The target is the bacterial ribosomal protein S18 acetylase RimI.

Target sequence: MPIVRLGPQDGDRLRTLRLEALRDAPDAFGGTLEDAATRPADDWRRQLVDLATFFAVEEGRDVGMARAARHPSEPGTGELLSMWVAPAARGHGVGDALIAAIVDWARGEGLRRLVLDVGDANGPAVALYARNGFVATGNTGTLPPPRTHVREHQRARTL

Starting minibinder sequence: MEEELTAEELLEKIQEELKKEGEKLMKKAKEQGMGDDTPEMIELKKAIREFVEEYLEEKKKEQ

Structure prediction before any mutation:
């Protein structure tokens, strides 16, 4: 399935899928649907400048996304975030393809490690990351207030 | 007799301290309600990354 990297001119496309993701899985993300829906076009453009953004396309529809950036305080490490696959596209290898694209990006950036956070209760995502070589680091956390009951665990993969 | 740290050992210590300080800033922002995937956190992480990379580059020049 095609994985495409979005550019700064794709703000409307990013907004459309992000709002769908927040609608589908509001506890999977730190941001909220209400906040995202009110943001101006320039905010979406800046996100595309600051994060490497990958979309999965199936039968002409955007069905998944993931984003990546260099880690803010660990040189040589990248972060994977904003992983989402539409319910109708789950079980089709979309998450695996998005991870492969981000691994390729990270290697092109000269990174030697990728980290991410995943909710403890998200069994399908945990399984996805495990089969793609991500292992628990022991670091834990939660979503920000008011959803601090949503526990997360950091996972990492060497490249 | 006590040996001084090599330049490489000193740089590793600096990197570890910058990692710890960056983690503190991100944790504090999260406690104030900033989610990892929000524009505000993305901008904060960018600022931290730029500072860390610039600082480490300057320290490499000092040996």

All structures and binding effects here are computed rather than measured, and may be mistaken.

## Step 1: K30R, E31W, E40D

What do the binder mutations K30R, E31W and E40D mean for binding?

Result: Greatly reduced predicted binding. The starting design remains the baseline.

The binder's Lys30 hydrogen-bonds to the target's Thr142 backbone, rests against Leu143 and Pro144, and pairs with Glu152. Binder Glu40 forms a salt bridge with target Arg39, while binder Glu31 only grazes target Pro145. The variant has no reliable bound position. Keeping a charge while changing its reach may be disruptive, but the bulky tryptophan could also be responsible.

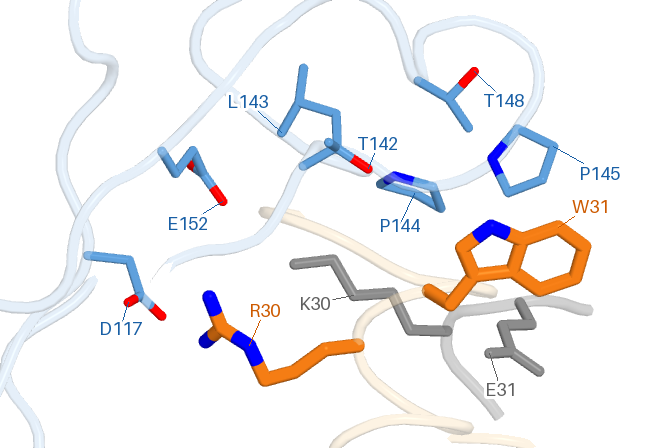
K30R and E31W overlaid on the earlier pose near target Thr142, Pro144, Pro145 and Glu152, with old side chains gray, new ones orange and target residues blue. Only one of the repeated predictions is pictured each time, with dashes for its possible hydrogen bonds; the discussion ignores those that don't recur across predictions.

## Step 2: E23D, D37K, E40Q

Do E23D, D37K and E40Q damage binding?

Result: They do; predicted binding suffers badly, and the baseline stays.

The binder's loop residue Asp37 pairs with target Arg18 and hydrogen-bonds to the backbone of Gly30 and Gly31. Lysine would bring a positive charge to that arginine, and binder Gln40 cannot form a salt bridge with target Arg39. Either could explain why no dependable pose emerges. Binder Asp23 keeps the negative charge that sits near target Glu74.

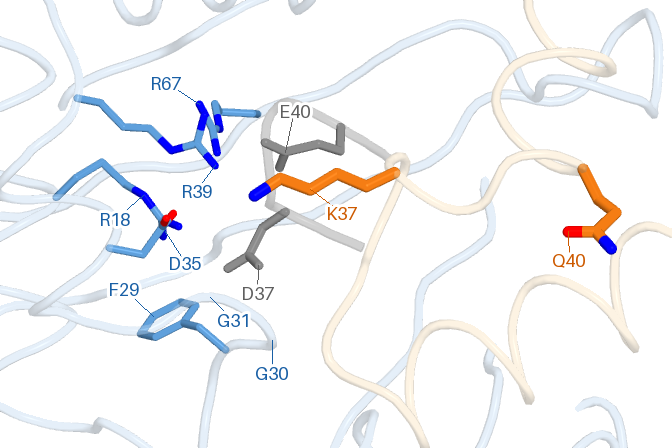
D37K and E40Q overlaid on the earlier pose near target Arg18, Gly30, Gly31 and Arg39.

## Step 3: G35I, L56Y

Suppose someone swaps in G35I and L56Y. Is that an upgrade?

Result: No, a large predicted downgrade. Neither is kept.

The binder's Gly35 brushes target Gly30 and Pro144, and its Leu56 brushes target Pro75. The variant cannot be placed confidently, which such faint contacts hardly explain. Perhaps the binder's loop needs a backbone shape that glycine allows and branched isoleucine resists.

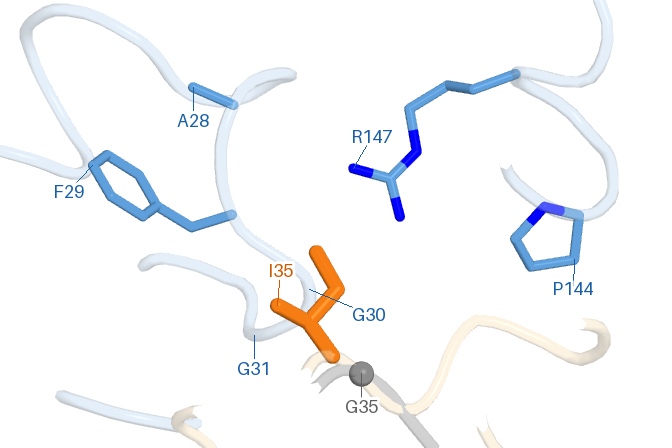
G35I near target Phe29, Gly30, Gly31 and Pro144.

## Step 4: E31M, D37L

What is the binding consequence of E31M with D37L?

Result: Sharply reduced predicted binding, so the baseline holds.

No credible complex is found. Leucine resembles the binder's Asp37 in shape, but cannot reproduce its salt bridge to target Arg18 or its side-chain hydrogen bonds. Since binder Glu31 scarcely meets the target, D37L is the likelier cause.

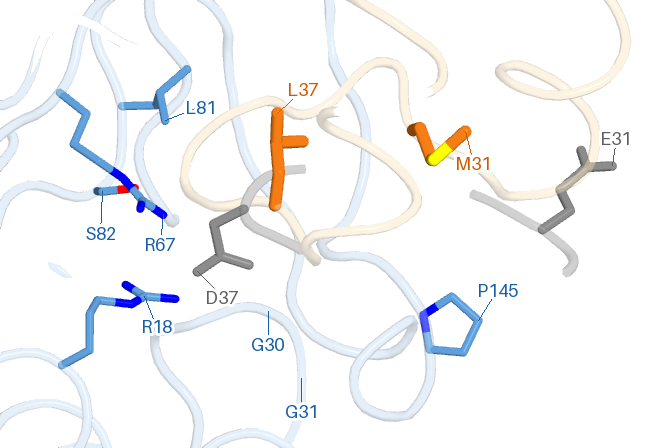
D37L and E31M near target Arg18, Gly30, Gly31 and Pro145.

## Step 5: G33Y, M34F, T38L

Do G33Y, M34F and T38L harm binding?

Result: They do; modelled binding falls steeply, and all are dropped.

In the binder's loop, Gly33 and Met34 skim target Pro144, and Thr38 skims target Gly30 and Gly31. Larger hydrophobic groups might seem able to extend these contacts, yet the bound position becomes uncertain. They may crowd or reshape the loop that presents the binder's Asp37.

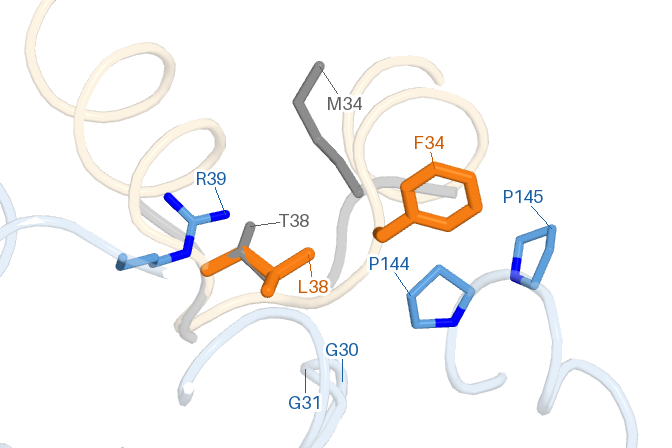
M34F and T38L near target Gly30, Gly31, Pro144 and Pro145.

## Step 6: K19R, E43P

Would swapping in K19R and E43P be an upgrade?

Result: No, a predicted downgrade. The baseline is unchanged.

Binder Arg19 still leans on target Glu74 but loses the salt bridge that lysine makes. Binder Pro43 gives up the glutamate's bridge to target Arg46 and may distort the second helix. The binder's Asp37 also trades its hydrogen bonds to target Gly30 and Gly31 for one to Ser82, suggesting a shifted fit.

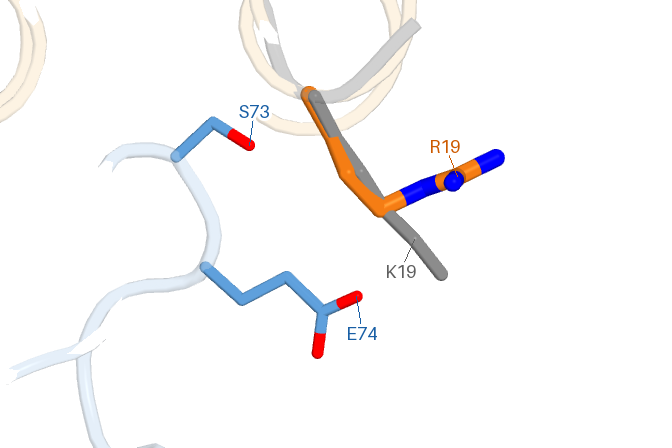
K19R beside target Ser73 and Glu74.

## Step 7: D36N, P39L

How do D36N and P39L affect binding?

Result: Enhanced predicted binding. Both mutations enter the new baseline.

The binder's Asp36 lies near target Asp117, like charge against like. Neutral Asn36 removes that pairing and lightly touches target Leu81. On the binder's second helix, Pro39 sits against target Arg39 and Gln47, whereas Leu39 lies against Asp43, Arg46 and Gln47. Leucine can cover the carbon portions of these polar side chains. Less repulsion and better packing may both contribute, but the step cannot separate them.

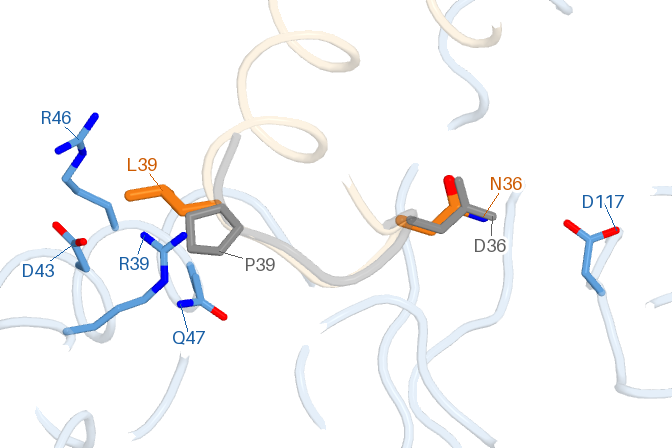
P39L and D36N with target Arg39, Asp43, Arg46, Gln47 and Asp117.

## Step 8: K30R, L39R

Does combining K30R and L39R damage binding?

Result: It does; predicted binding suffers heavily, and the baseline stays.

The binder's new Arg39 pairs with target Asp43, but brings its charge close to the target's Arg39 and Arg46 and stops packing against Gln47. Binder Arg30 keeps the hydrogen bond to target Thr142 and bridges to Glu152, yet leaves Leu143 and Pro144. The added salt bridges apparently fail to offset repulsion and lost packing.

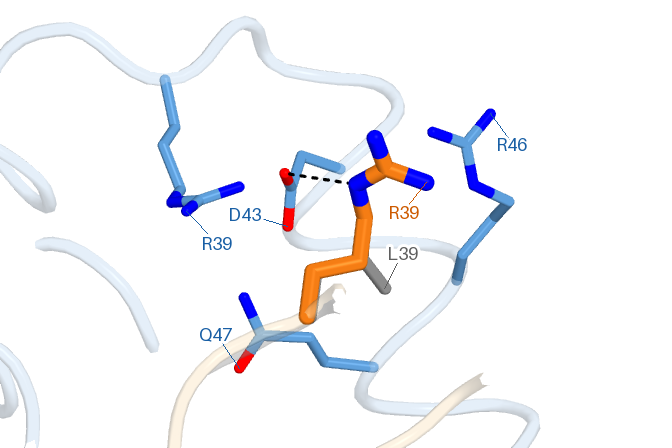
L39R among target Arg39, Asp43, Arg46 and Gln47.

## Step 9: M34I, E43K

Suppose M34I and E43K go in. Does binding gain?

Result: No, the prediction is more of a wash. Neither is carried forward here.

The binder's Glu43 pairs with target Arg46 but also lies near Asp50. Lysine exchanges that mixed situation for a like charge beside Arg46. Binder Ile34 grazes target Pro144, as methionine does. The bridge to Arg46 seems dispensable, unless the isoleucine masks its loss.

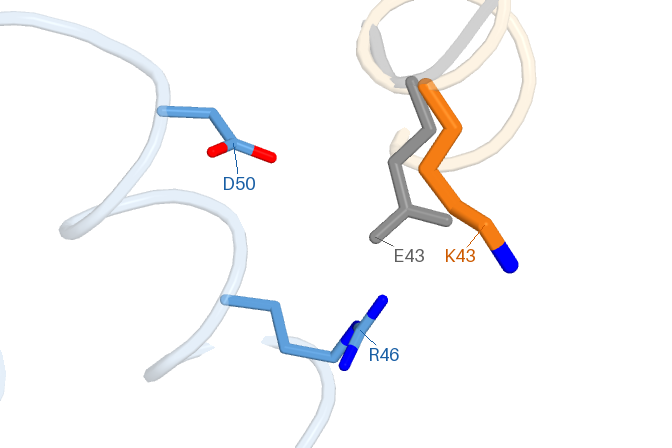
E43K beside target Arg46 and Asp50.

## Step 10: K30M, R49Q

What happens to binding with K30M and R49Q?

Result: Much weaker predicted binding. The baseline stands.

Methionine lacks the amine with which binder Lys30 can hydrogen-bond to target Thr142. Binder Arg49 lies along target Arg70 and Pro72, and shares a backbone hydrogen bond with Pro72. Glutamine would remove the like charge beside Arg70, but has less reach. With no trustworthy pose for the variant, the cause stays open.

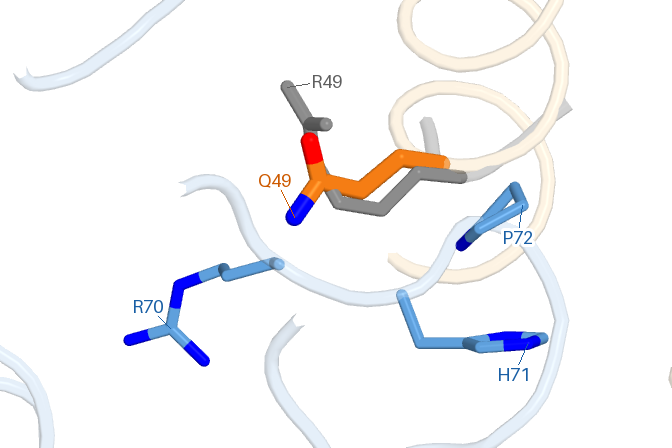
R49Q near target Arg70, His71 and Pro72.

## Step 11: E23D, E40Y, E53Q

Do E23D, E40Y and E53Q hurt binding?

Result: They do; predicted binding drops severely, and none is retained.

The binder's Glu40 and Glu53 pair with target Arg39 and Arg70, respectively. Neutral replacements forfeit both salt bridges, which may be why no convincing pose is found. Binder Asp23 shortens the side chain near target Glu74 without removing its like charge.

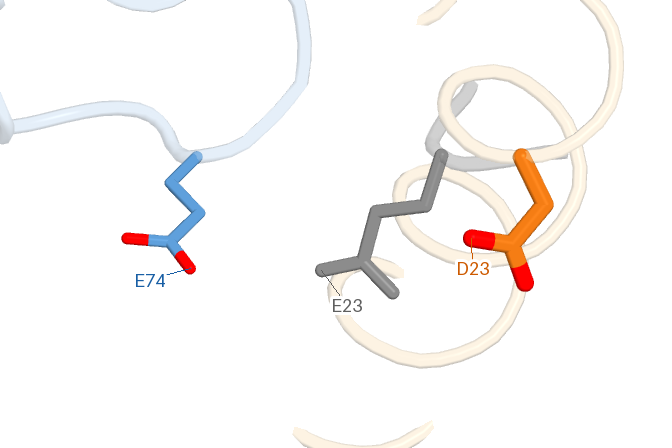
E23D overlaid on the earlier pose beside target Glu74.

## Step 12: D37V, E43P

Would D37V with E43P be an upgrade?

Result: No, a major predicted downgrade, leaving the baseline in place.

Valine cannot supply the charge that binder Asp37 offers target Arg18, and proline again interrupts the binder's second helix. The variant finds no reliable placement. Because E43P still allows a pose in step 6, suspicion falls mainly on D37V.

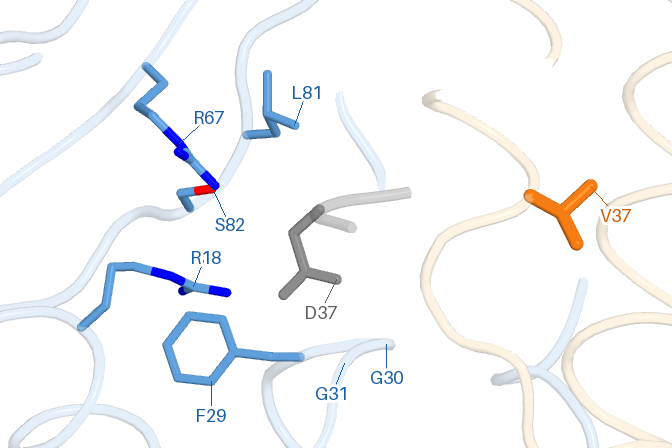
D37V overlaid on the earlier pose near target Arg18, Gly30, Gly31 and Arg67.

## Step 13: L10K, E21A, M34I

What do L10K, E21A and M34I do to binding?

Result: Enhanced predicted binding. All three join the baseline.

Positions 10 and 21, on the binder's first helix, make no lasting target contact before or after, and binder Ile34 still only brushes target Pro144. Binder Lys30 even loses its packing on target Leu143, and binder Asp37 its hydrogen bond to target Gly30. The contacts do not explain the gain. An effect on the binder's own fold is possible, since alanine favors helices.

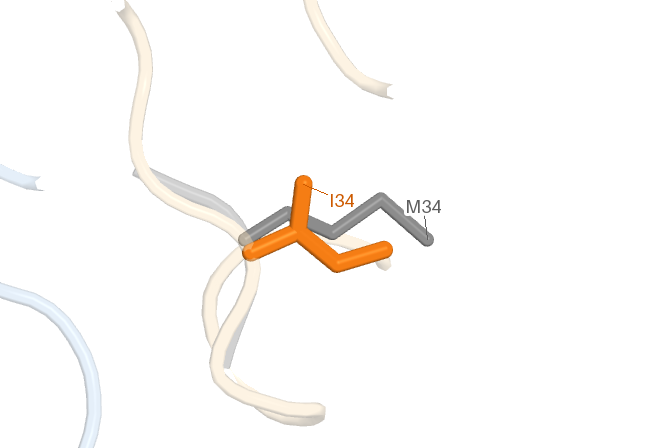
M34I, with no target residue close enough to be drawn.

## Step 14: K19R, K30E, I48E

Do K19R, K30E and I48E damage binding?

Result: They do; computed binding suffers greatly, and the baseline stays.

Binder Glu30 loses the hydrogen bond to target Thr142 and barely reaches Pro144. Binder Arg19 again makes no salt bridge with target Glu74. Binder Glu48 still meets target Pro72, but puts a charge against a ring that probably suits isoleucine better.

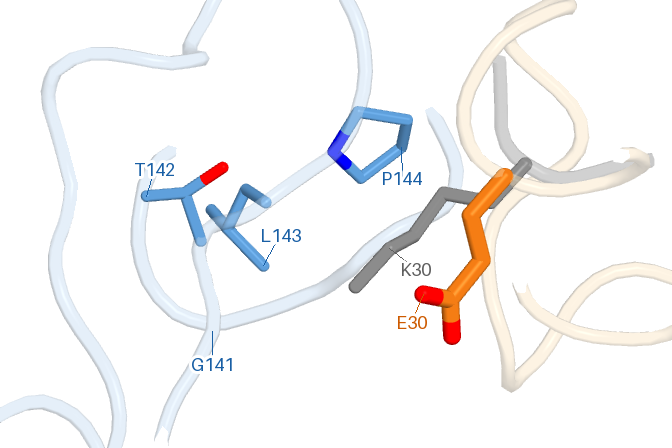
K30E near target Thr142, Leu143 and Pro144.

## Step 15: K19R, E43W, R49M

Suppose someone introduces K19R, E43W and R49M. Is binding better off?

Result: No, a steep predicted downgrade. All are discarded.

Binder Arg19 and Trp43 pack against target Glu74 and Arg46, respectively, without the former salt bridges. Binder Met49 keeps its packing on target Arg70 and Pro72 but loses the hydrogen bonds to both. Binder Glu53 also lets go of target Arg70. Packing alone seems a poor substitute for these polar links.

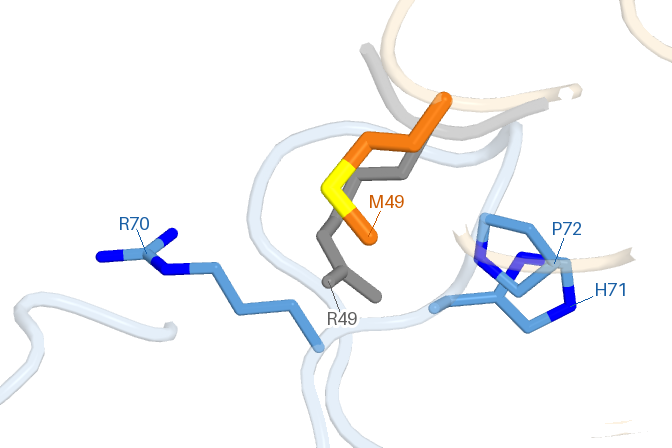
R49M beside target Arg70, His71 and Pro72.

## Step 16: I34M, K45I

How does binding respond to I34M and K45I?

Result: Strongly reduced predicted binding, so the baseline holds.

The binder's Lys45 lays its carbon chain on target Pro72 and pairs its charged tip with Glu79. Isoleucine could do only the first job, and the variant has no dependable pose. Earlier baselines dock with Met34, so K45I is the likelier cause.

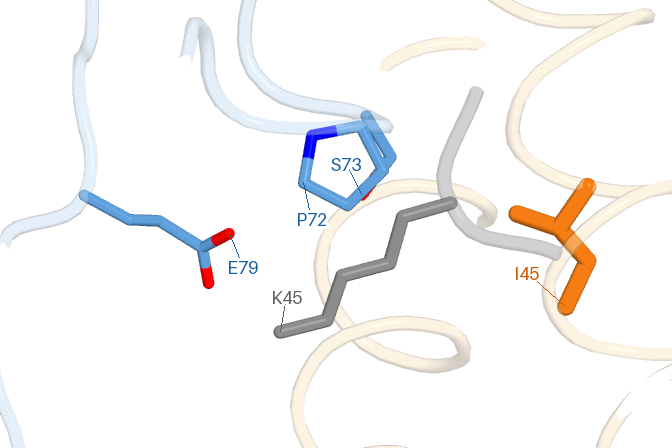
K45I overlaid on the earlier pose near target Pro72, Ser73 and Glu79.

## Step 17: N36E, K45R

Do N36E and K45R impair binding?

Result: They do; predicted binding suffers badly, and neither is kept.

Binder Arg45 preserves the contacts with target Pro72 and Glu79. Binder Glu36, however, places a negative charge near target Asp117 and Glu152, a plausible cost that agrees with step 7. Binder Arg49 also loses its hydrogen bond to target Arg70, and binder Glu53 its salt bridge there, so the bulkier Arg45 may share responsibility.

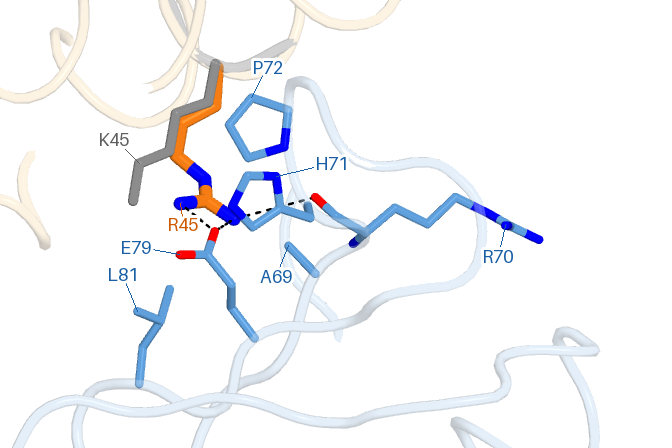
K45R among target Arg70, Pro72, Glu79 and Leu81.

## What the target wants

The best design comes from step 13 and carries L10K, E21A, M34I, D36N and P39L. It is predicted to bind far better than the start, with a confidently modelled interface.

Final sequence: MEEELTAEEKLEKIQEELKKAGEKLMKKAKEQGIGNDTLEMIELKKAIREFVEEYLEEKKKEQ

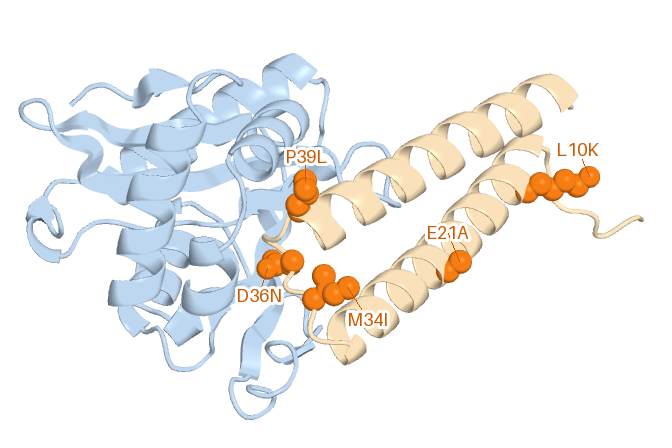
The final complex, with the target pale blue, the binder pale orange and side chains that differ from the start as orange spheres.

The predictions favor a binder loop with aspartate at 37, meeting target Arg18 and the Gly31 backbone, and neutral asparagine at 36, near the target's acidic Asp117. On the first helix, they favor Lys19 for target Glu74 and Lys30 for target Thr142 and Pro144.

Hydrophobic binder residues supply much of the packing: Leu39 against target Asp43, Arg46 and Gln47, Ile42 against Gln47, Asp50 and Leu51, and Met26 and Ile48 against Pro72. Around them, the binder's Glu40, Lys45, Lys46 and Glu53 pair with target Arg39, Glu79, Asp50 and Arg70, respectively. Binder Arg49 grips the target's Arg70 to Pro72 stretch, while binder position 43 appears more tolerant of a charge change.

The predictions disfavor replacing the binder's Asp37 or Lys30, and placing an acid at 36, arginine at 19 or 39, proline at 43, or bulky groups at the loop's glycines. Every step changes several residues together, so these single-position preferences remain inferences.